The target was a STAS/SEC14 domain-containing protein from a Candidatus Thermofonsia Clade 1 bacterium, or possibly one domain of it.

Target sequence: MPISLDPHVAQKILFQRYVAPVNPEEDMLAAVQAIRDFAQQVQGNFFVISDARQFPVTFDVLVEALDLVRRQLVGVPVRFVVIGTDEMIRLAAEAIAQRQYGGFEAGKVFATDQEAFAYCLAELQKTA

The site was a mostly helical surface, where the target's Phe59, Leu62, Val63, Leu66, Met88, Leu91, Ala92 and Ala95 formed a hydrophobic patch bordered by Asp60, Glu64, Arg70, Arg90 and Tyr101.

Starting binder: MTEEEMKERAKEFYEEIDKRKPTLEELVELYKEFDLSDKELQILMEEYMGELSKEQIVTIFIAQLDKKANQ

Modelled complex:
Amino acid sequence: MPISLDPHVAQKILFQRYVAPVNPEEDMLAAVQAIRDFAQQVQGNFFVISDARQFPVTFDVLVEALDLVRRQLVGVPVRFVVIGTDEMIRLAAEAIAQRQYGGFEAGKVFATDQEAFAYCLAELQKTA
Amino acid sequence: MTEEEMKERAKEFYEEIDKRKPTLEELVELYKEFDLSDKELQILMEEYMGELSKEQIVTIFIAQLDKKANQ
């Protein structure tokens, strides 16, 4: 089941990579469970980097993903960033920015691992 | 409903947007009036995203998220 997990407990960053072939429903549920598990290992706010470059991005699936996060991550102090180049991902991120869903803030979208990770480290240093 | 029928409904929604030139608030009301299925909305985005403004796409996205939140 292809979600690859790379937890960075000391840095409070959970890296999740969707790897083809992707089953959106099963893999998104696994991603959410991994976020809940990671929340048990860190204190305070943390980042999830979601690499969606191999995710089969559709409007319907993005709506379901956001609704799933809203329903399943209530009270979890997670902040999201996404790695993806699909314009629909950017528009979904804009929609989240205009609505708070489940207590998380709007994510940033980056094209590369390096950009995403650098952003997360910079943001976490602001609160240190 | 056939894929051809869903494509026609998505086209009709786009054509009403193009014809009426709605404000974003009016677009939300038009979206509710049409009551497109998830598949029809997917077709709308696949076929007409390049013809809609960013603000219109975001507005439709928010309206669909709000609909899901109320189910």

This 71-residue minibinder met the site with its third and fourth helices, placing its Phe61 and Leu65 against the patch. Nothing was measured in the laboratory: structures and outcomes alike were computed.

## Candidate 1

The binder received arginine in place of Met45, glutamate in place of Lys54, tyrosine in place of Ile62 and lysine in place of Leu65. Relative to the start, this was computed to be strongly unfavorable. No reliable complex emerged, perhaps because charges replaced nonpolar side chains covering target Phe59, Met88, Val63 and Leu66.

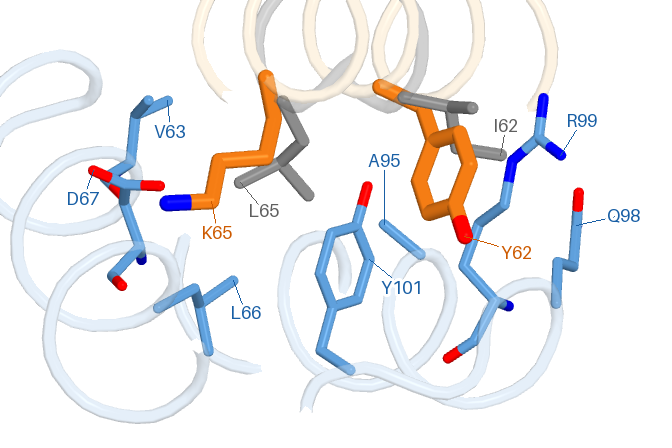
Binder Tyr62 and Lys65 overlaid on the earlier pose near target Val63, Ala95 and Tyr101, with old side chains gray, new ones orange and target residues blue. Each close-up shows one of several predicted models, with close polar atoms joined by dashes; the description keeps to bonds found in a majority of the models.

## Candidate 2

Lysine in place of Leu65, with methionine in place of Ala69, was computed to be highly unfavorable. The binder could not be placed confidently. Its leucine had rested on target Val63, Leu66 and Tyr101, probably a poor setting for a charge.

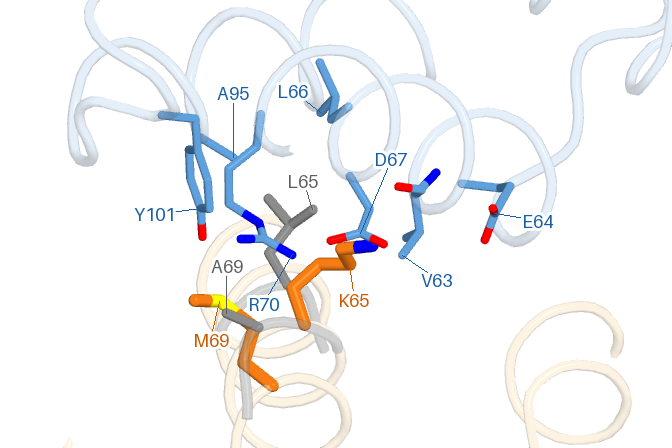
Binder Lys65 and Met69 overlaid on the earlier pose near target Leu66, Arg70 and Tyr101.

## Candidate 3

Glycine in place of Leu41, in helix 3, was computed to be favorable, giving the best design so far. Position 41 nearly lost contact with target Phe59, while binder Gln42 gained packing against target Asp60. Removing bulk may have let the helix settle better.

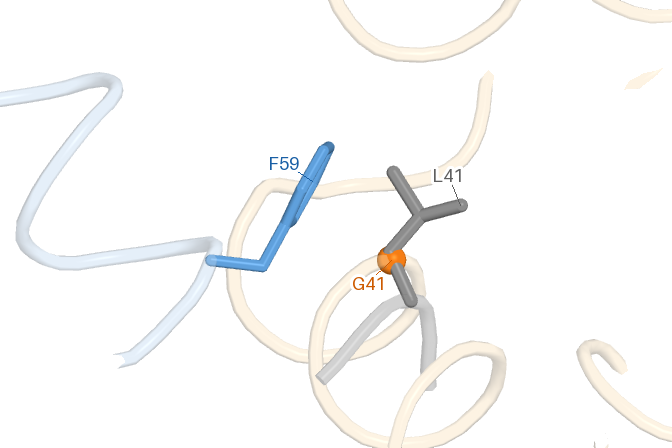
Glycine in place of binder Leu41 beside target Phe59.

## Candidate 4

Alanine in place of Val58 and asparagine in place of Phe61 were computed to be very unfavorable. No dependable pose remained. The valine had covered target Leu91 and Ala95, and the ring had spanned the patch, so lost hydrophobic packing was the likely cause.

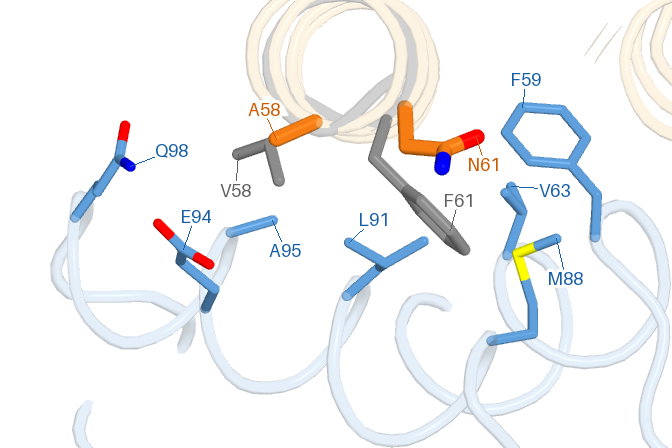
Binder Asn61 and Ala58 overlaid on the earlier pose near target Phe59, Leu91 and Ala95.

## Candidate 5

Serine replaced Asp38, valine replaced Ile60, methionine replaced Phe61 and glutamate replaced Ala69, a set computed to be unfavorable. Methionine missed the ring's contacts with target Leu62 and Val63, and binder Gln42 lost its hydrogen bonds to the target backbone. A new salt bridge from binder Glu69 to target Arg70 apparently did not compensate.

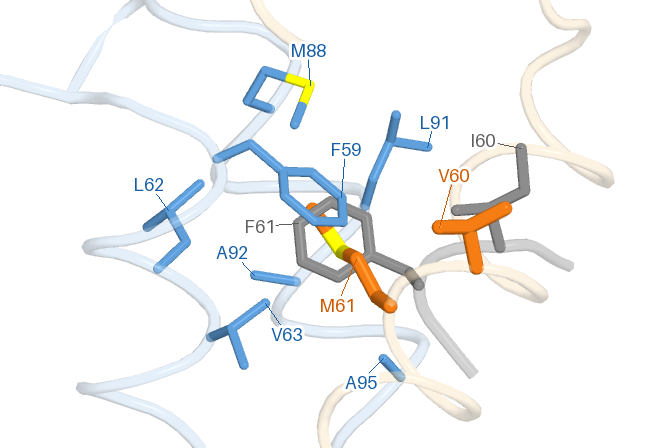
Binder Met61 and Val60 near target Phe59, Leu62 and Val63.

## Candidate 6

With leucine in place of Phe61 and glutamate in place of Asp66, the computed effect was unfavorable. Leucine no longer reached target Val63, Met88 or Ala95, suggesting that size mattered as well as hydrophobicity. Glutamate kept the charge but lost the salt bridge to target Arg99.

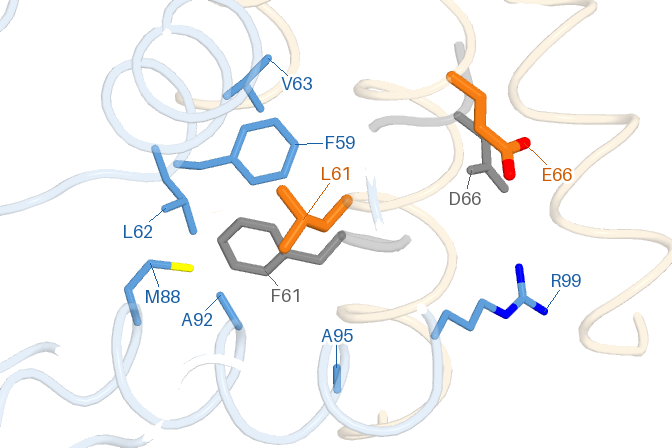
Binder Leu61 and Glu66 near target Phe59, Met88 and Arg99.

## Candidate 7

Phenylalanine in place of both Met45 and Ile62, methionine in place of Gln64 and serine in place of Leu65 were computed to be strongly unfavorable. The pose became uncertain. Serine may have left target Leu66 uncovered, or the new rings may have crowded the interface.

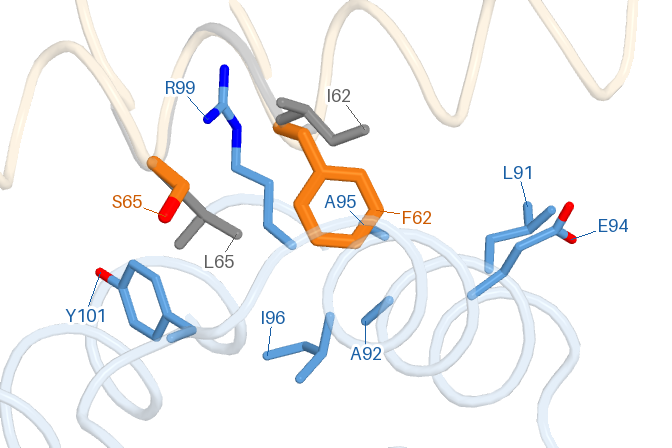
Binder Phe62 and Ser65 overlaid on the earlier pose near target Ala95, Arg99 and Tyr101.

## Candidate 8

Glutamate replaced Lys39, glutamine replaced Met49, tyrosine replaced Phe61 and valine replaced Leu65. The combination was computed to be highly unfavorable, with no trustworthy pose. Possible costs included a buried tyrosine hydroxyl, a polar amide against target Met88 and an acid near target Asp60.

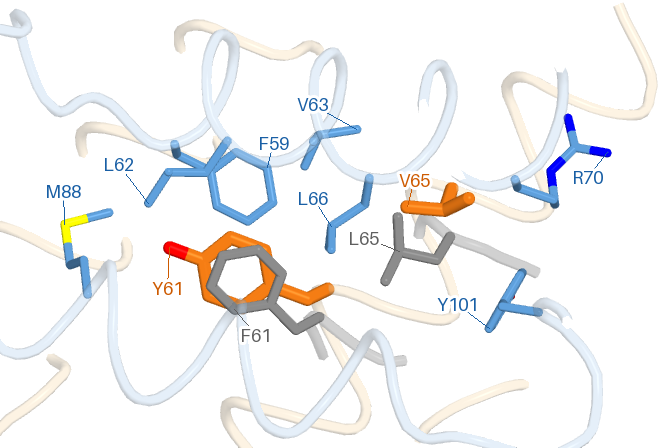
Binder Tyr61 and Val65 with target Phe59, Val63 and Leu66.

## Candidate 9

Asparagine in place of Asp38 and phenylalanine in place of Met49 were computed to be favorable, and both were carried forward. The aspartate had sat near the like charge of target Glu64, whereas the neutral amide hydrogen-bonded to that residue and to the backbone of target Asp60. The ring kept contact with target Met88 and reached Leu91 too. Either change could have produced the gain.

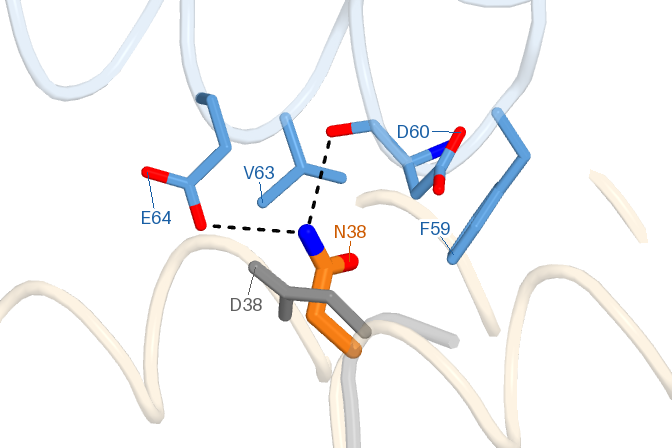
Asparagine in place of binder Asp38 near target Asp60 and Glu64.

## Candidate 10

Aspartate replaced Asn38, leucine replaced Gly41, lysine replaced Glu47 and threonine replaced Ser53. Against the best design so far, the result was computed to be unfavorable. Aspartate exchanged hydrogen bonds for probable repulsion from target Asp60 and Glu64, and leucine again lay against target Phe59. Binder positions 47 and 53 made no lasting target contact.

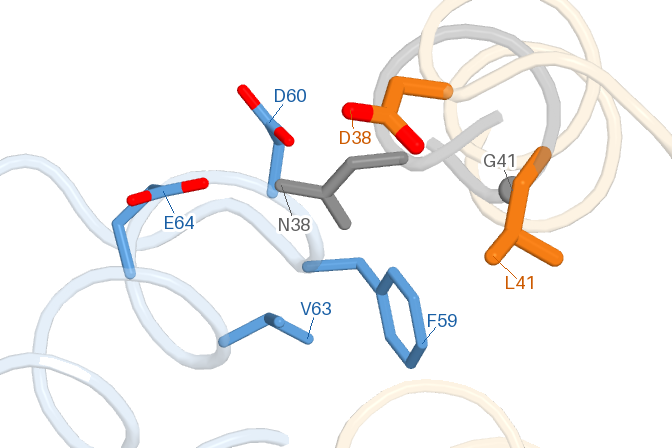
Binder Asp38 and Leu41 near target Phe59, Asp60 and Glu64.

## Candidate 11

Threonine in place of Val58 and histidine in place of Phe61 had a very unfavorable computed effect. No clear binding mode survived, plausibly because both put polar groups against nonpolar surface, around target Leu91 and Phe59 respectively.

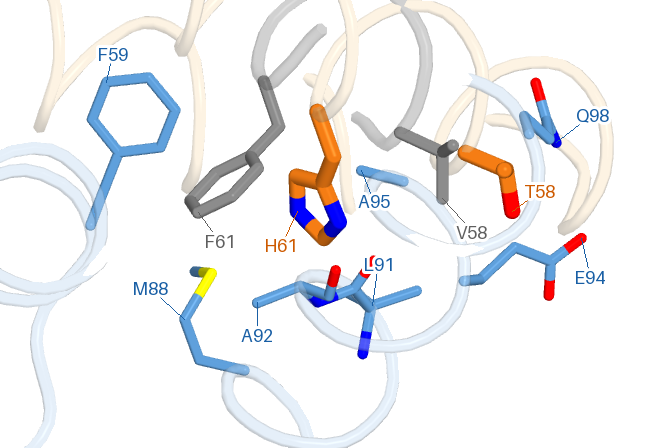
Binder His61 and Thr58 overlaid on the earlier pose near target Phe59, Leu91 and Ala95.

## Candidate 12

Tyrosine in place of Phe61, paired with arginine in place of Leu65, was computed to be strongly unfavorable. The complex could not be modelled reliably. Both original side chains had touched target Val63, where a hydroxyl or a charge was probably costly to bury.

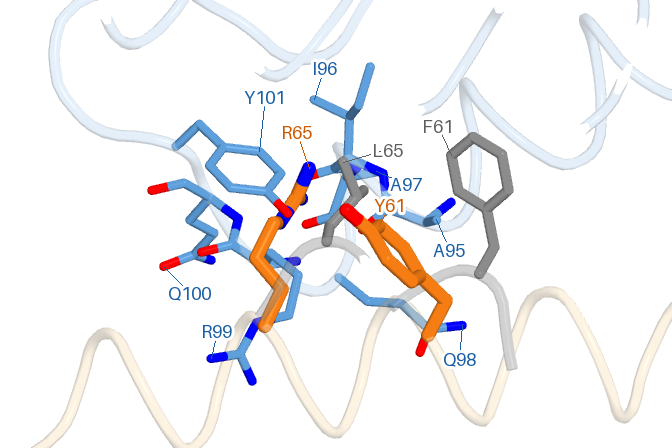
Binder Tyr61 and Arg65 overlaid on the earlier pose near target Ala95 and Tyr101.

## Candidate 13

Asparagine replaced Gln42, aspartate replaced Lys54, valine replaced Ile57 and glutamine replaced Ile62. Together they were computed to be favorable, and all entered the best design so far.

The shorter amide at binder position 42 kept its hydrogen bonds to the backbone of target Phe59 and Asp60 and added the Asp60 side chain as a partner. The charge reversal at position 54 moved a salt bridge from target Glu87 to Arg90, while valine stayed against target Leu91. Binder Gln62 hydrogen-bonded to the backbone of target Ala95, which an isoleucine side chain cannot do. Better polar pairing at the rim may explain the gain, though no change was isolated.

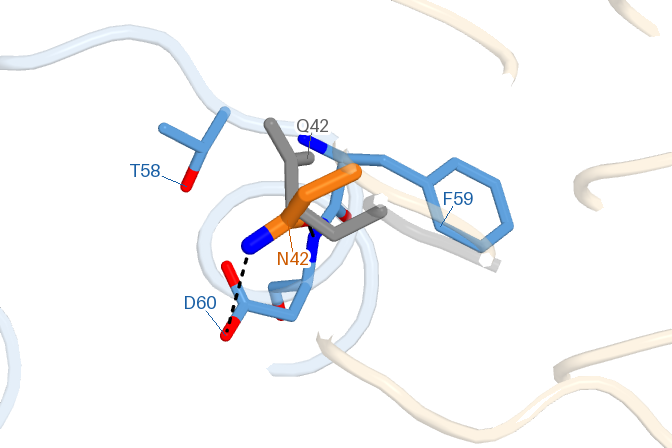
Asparagine in place of binder Gln42 near target Thr58, Phe59 and Asp60.

## Candidate 14

Lysine replaced Tyr14, leucine replaced Tyr31, isoleucine replaced Val58 and arginine replaced Gln64. The changes were computed to be roughly neutral and were not kept. The tyrosines had made little or no target contact, isoleucine still covered target Leu91, Glu94 and Ala95, and arginine still lay along target Phe59 and Val63.

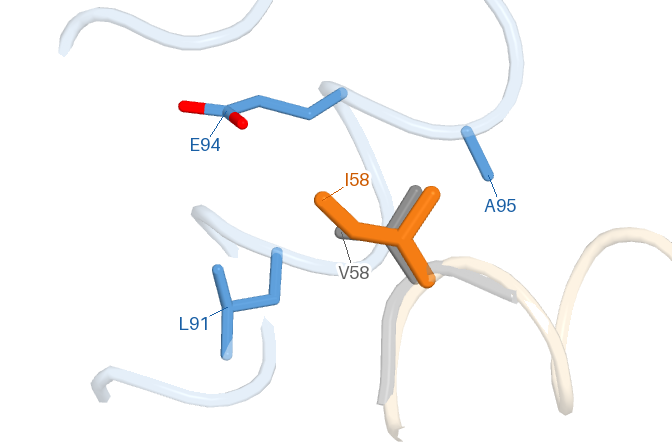
Isoleucine in place of binder Val58 near target Leu91, Glu94 and Ala95.

## Candidate 15

Phenylalanine in place of Val57 and leucine in place of Ile60 were computed to be highly unfavorable. The ring reached beyond target Leu91 to Phe59 and Met88, but binder position 60 lost target Phe59, and binder Met45 lost target Met88. The added bulk may have displaced neighboring side chains.

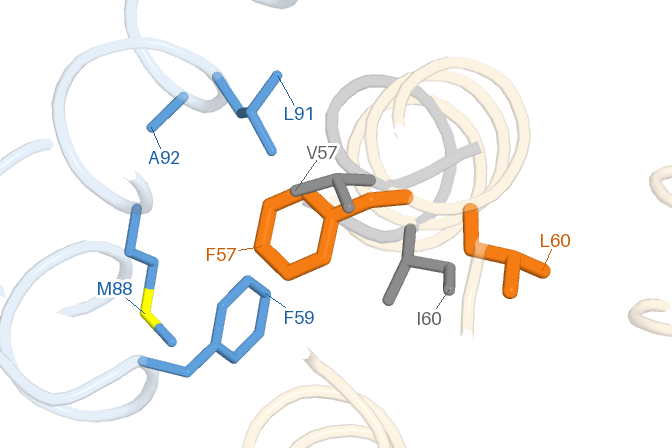
Binder Phe57 and Leu60 near target Phe59, Met88 and Leu91.

## Candidate 16

For asparagine in place of Gln62 and methionine in place of Leu65, the computed outcome was unfavorable. Asparagine hydrogen-bonded to target Gln98 and Tyr101 instead of the Ala95 backbone. Methionine preserved leucine's contacts, but binder Asn42 and Asp66 lost hydrogen bonds to the side chains of target Asp60 and Tyr101, which may have contributed.

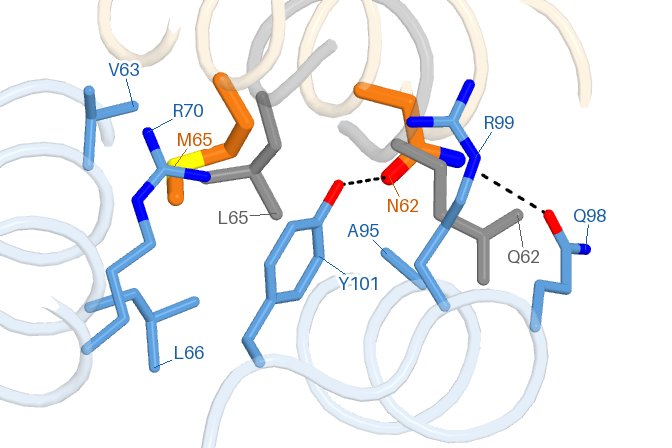
Binder Met65 and Asn62 near target Leu66, Ala95 and Tyr101.

## Candidate 17

Methionine in place of Asn38 and arginine in place of Gln64 were computed to be unfavorable. Methionine gained contact with target Val63 as binder Lys68 lost it, while arginine kept glutamine's partners. These contacts did not clearly explain the result.

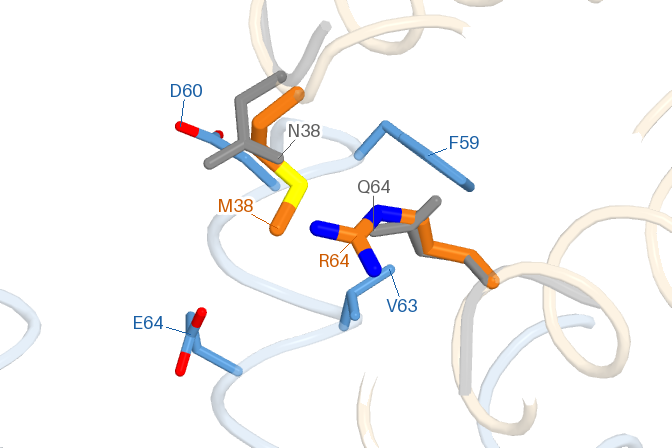
Binder Met38 and Arg64 near target Phe59, Asp60 and Val63.

## Candidate 18

Serine in place of Gln62, with tryptophan in place of Leu65, was computed to be very unfavorable. Serine lost the hydrogen bond to target Ala95, presumably for lack of reach. Tryptophan extended to target Ile96, but binder Asp66 lost its hydrogen bond to target Tyr101, possibly through crowding.

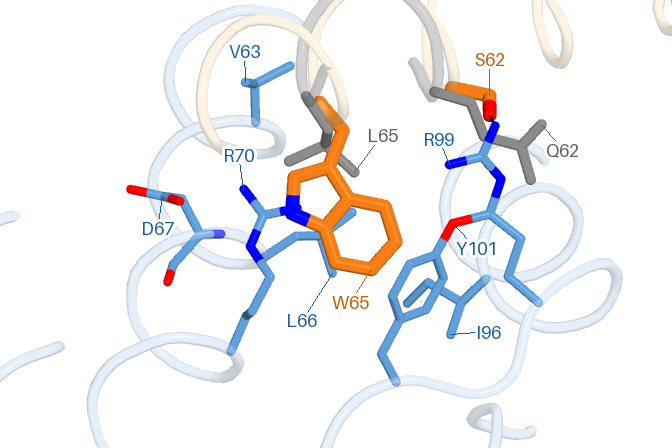
Binder Trp65 and Ser62 near target Ile96, Arg99 and Tyr101.

## Candidate 19

Arginine in place of Asn42 was computed to be strongly unfavorable. It formed a salt bridge with target Asp60 but gave up the hydrogen bonds to the backbone of target Phe59 and Asp60, and packing shifted along helix 3. A close-fitting amide therefore seemed worth more here than a complementary charge.

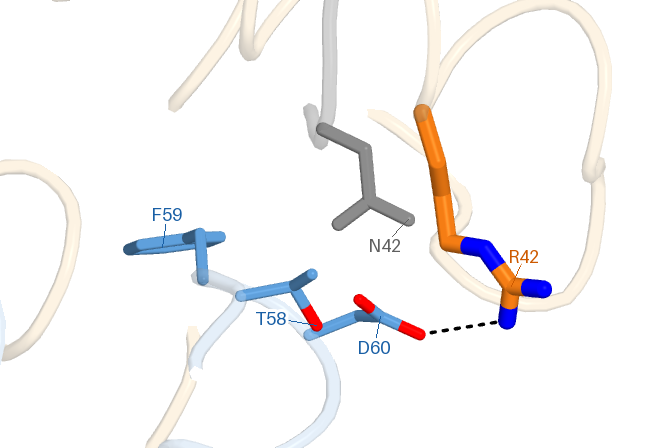
Arginine in place of binder Asn42 near target Thr58, Phe59 and Asp60.

## The resulting design

Candidate 13, which also carried the changes of candidates 3 and 9, was the best overall and was computed to be far more favorable than the start.

Final binder: MTEEEMKERAKEFYEEIDKRKPTLEELVELYKEFDLSNKEGNILMEEYFGELSDEQVVTIFQAQLDKKANQ

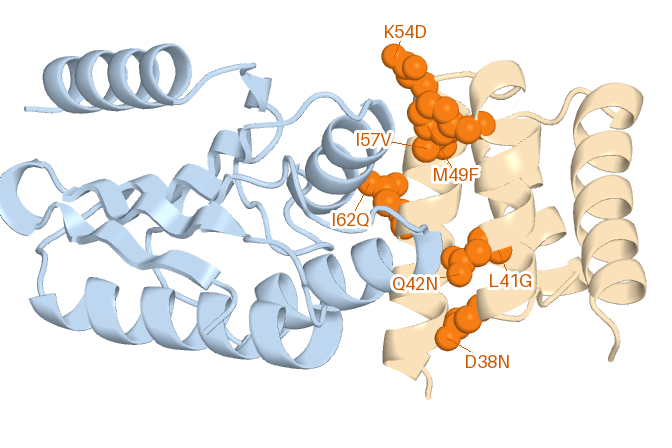
The final complex, with the target pale blue, the binder pale orange and side chains that differ from the start as orange spheres.

The predictions favored a nonpolar center, with binder Phe61 against target Phe59, Leu62, Val63, Met88 and Ala92, and binder Leu65 against target Leu66 and Tyr101. Every candidate that replaced either fared worse, although neither was changed alone. Binder Met45, Phe49, Val57, Val58 and Ile60 completed the hydrophobic face, and glycine was preferred to leucine at position 41.

At the rim, the predictions favored neutral amides: binder Asn38 and Asn42 by target Asp60, and binder Gln62 reaching the backbone of target Ala95. Binder Asp54 accompanied them, paired with target Arg90. They argued against an acid at binder position 38, arginine at 42 and polar groups at 61 or 65, and, less certainly, against large rings at 57 or 65.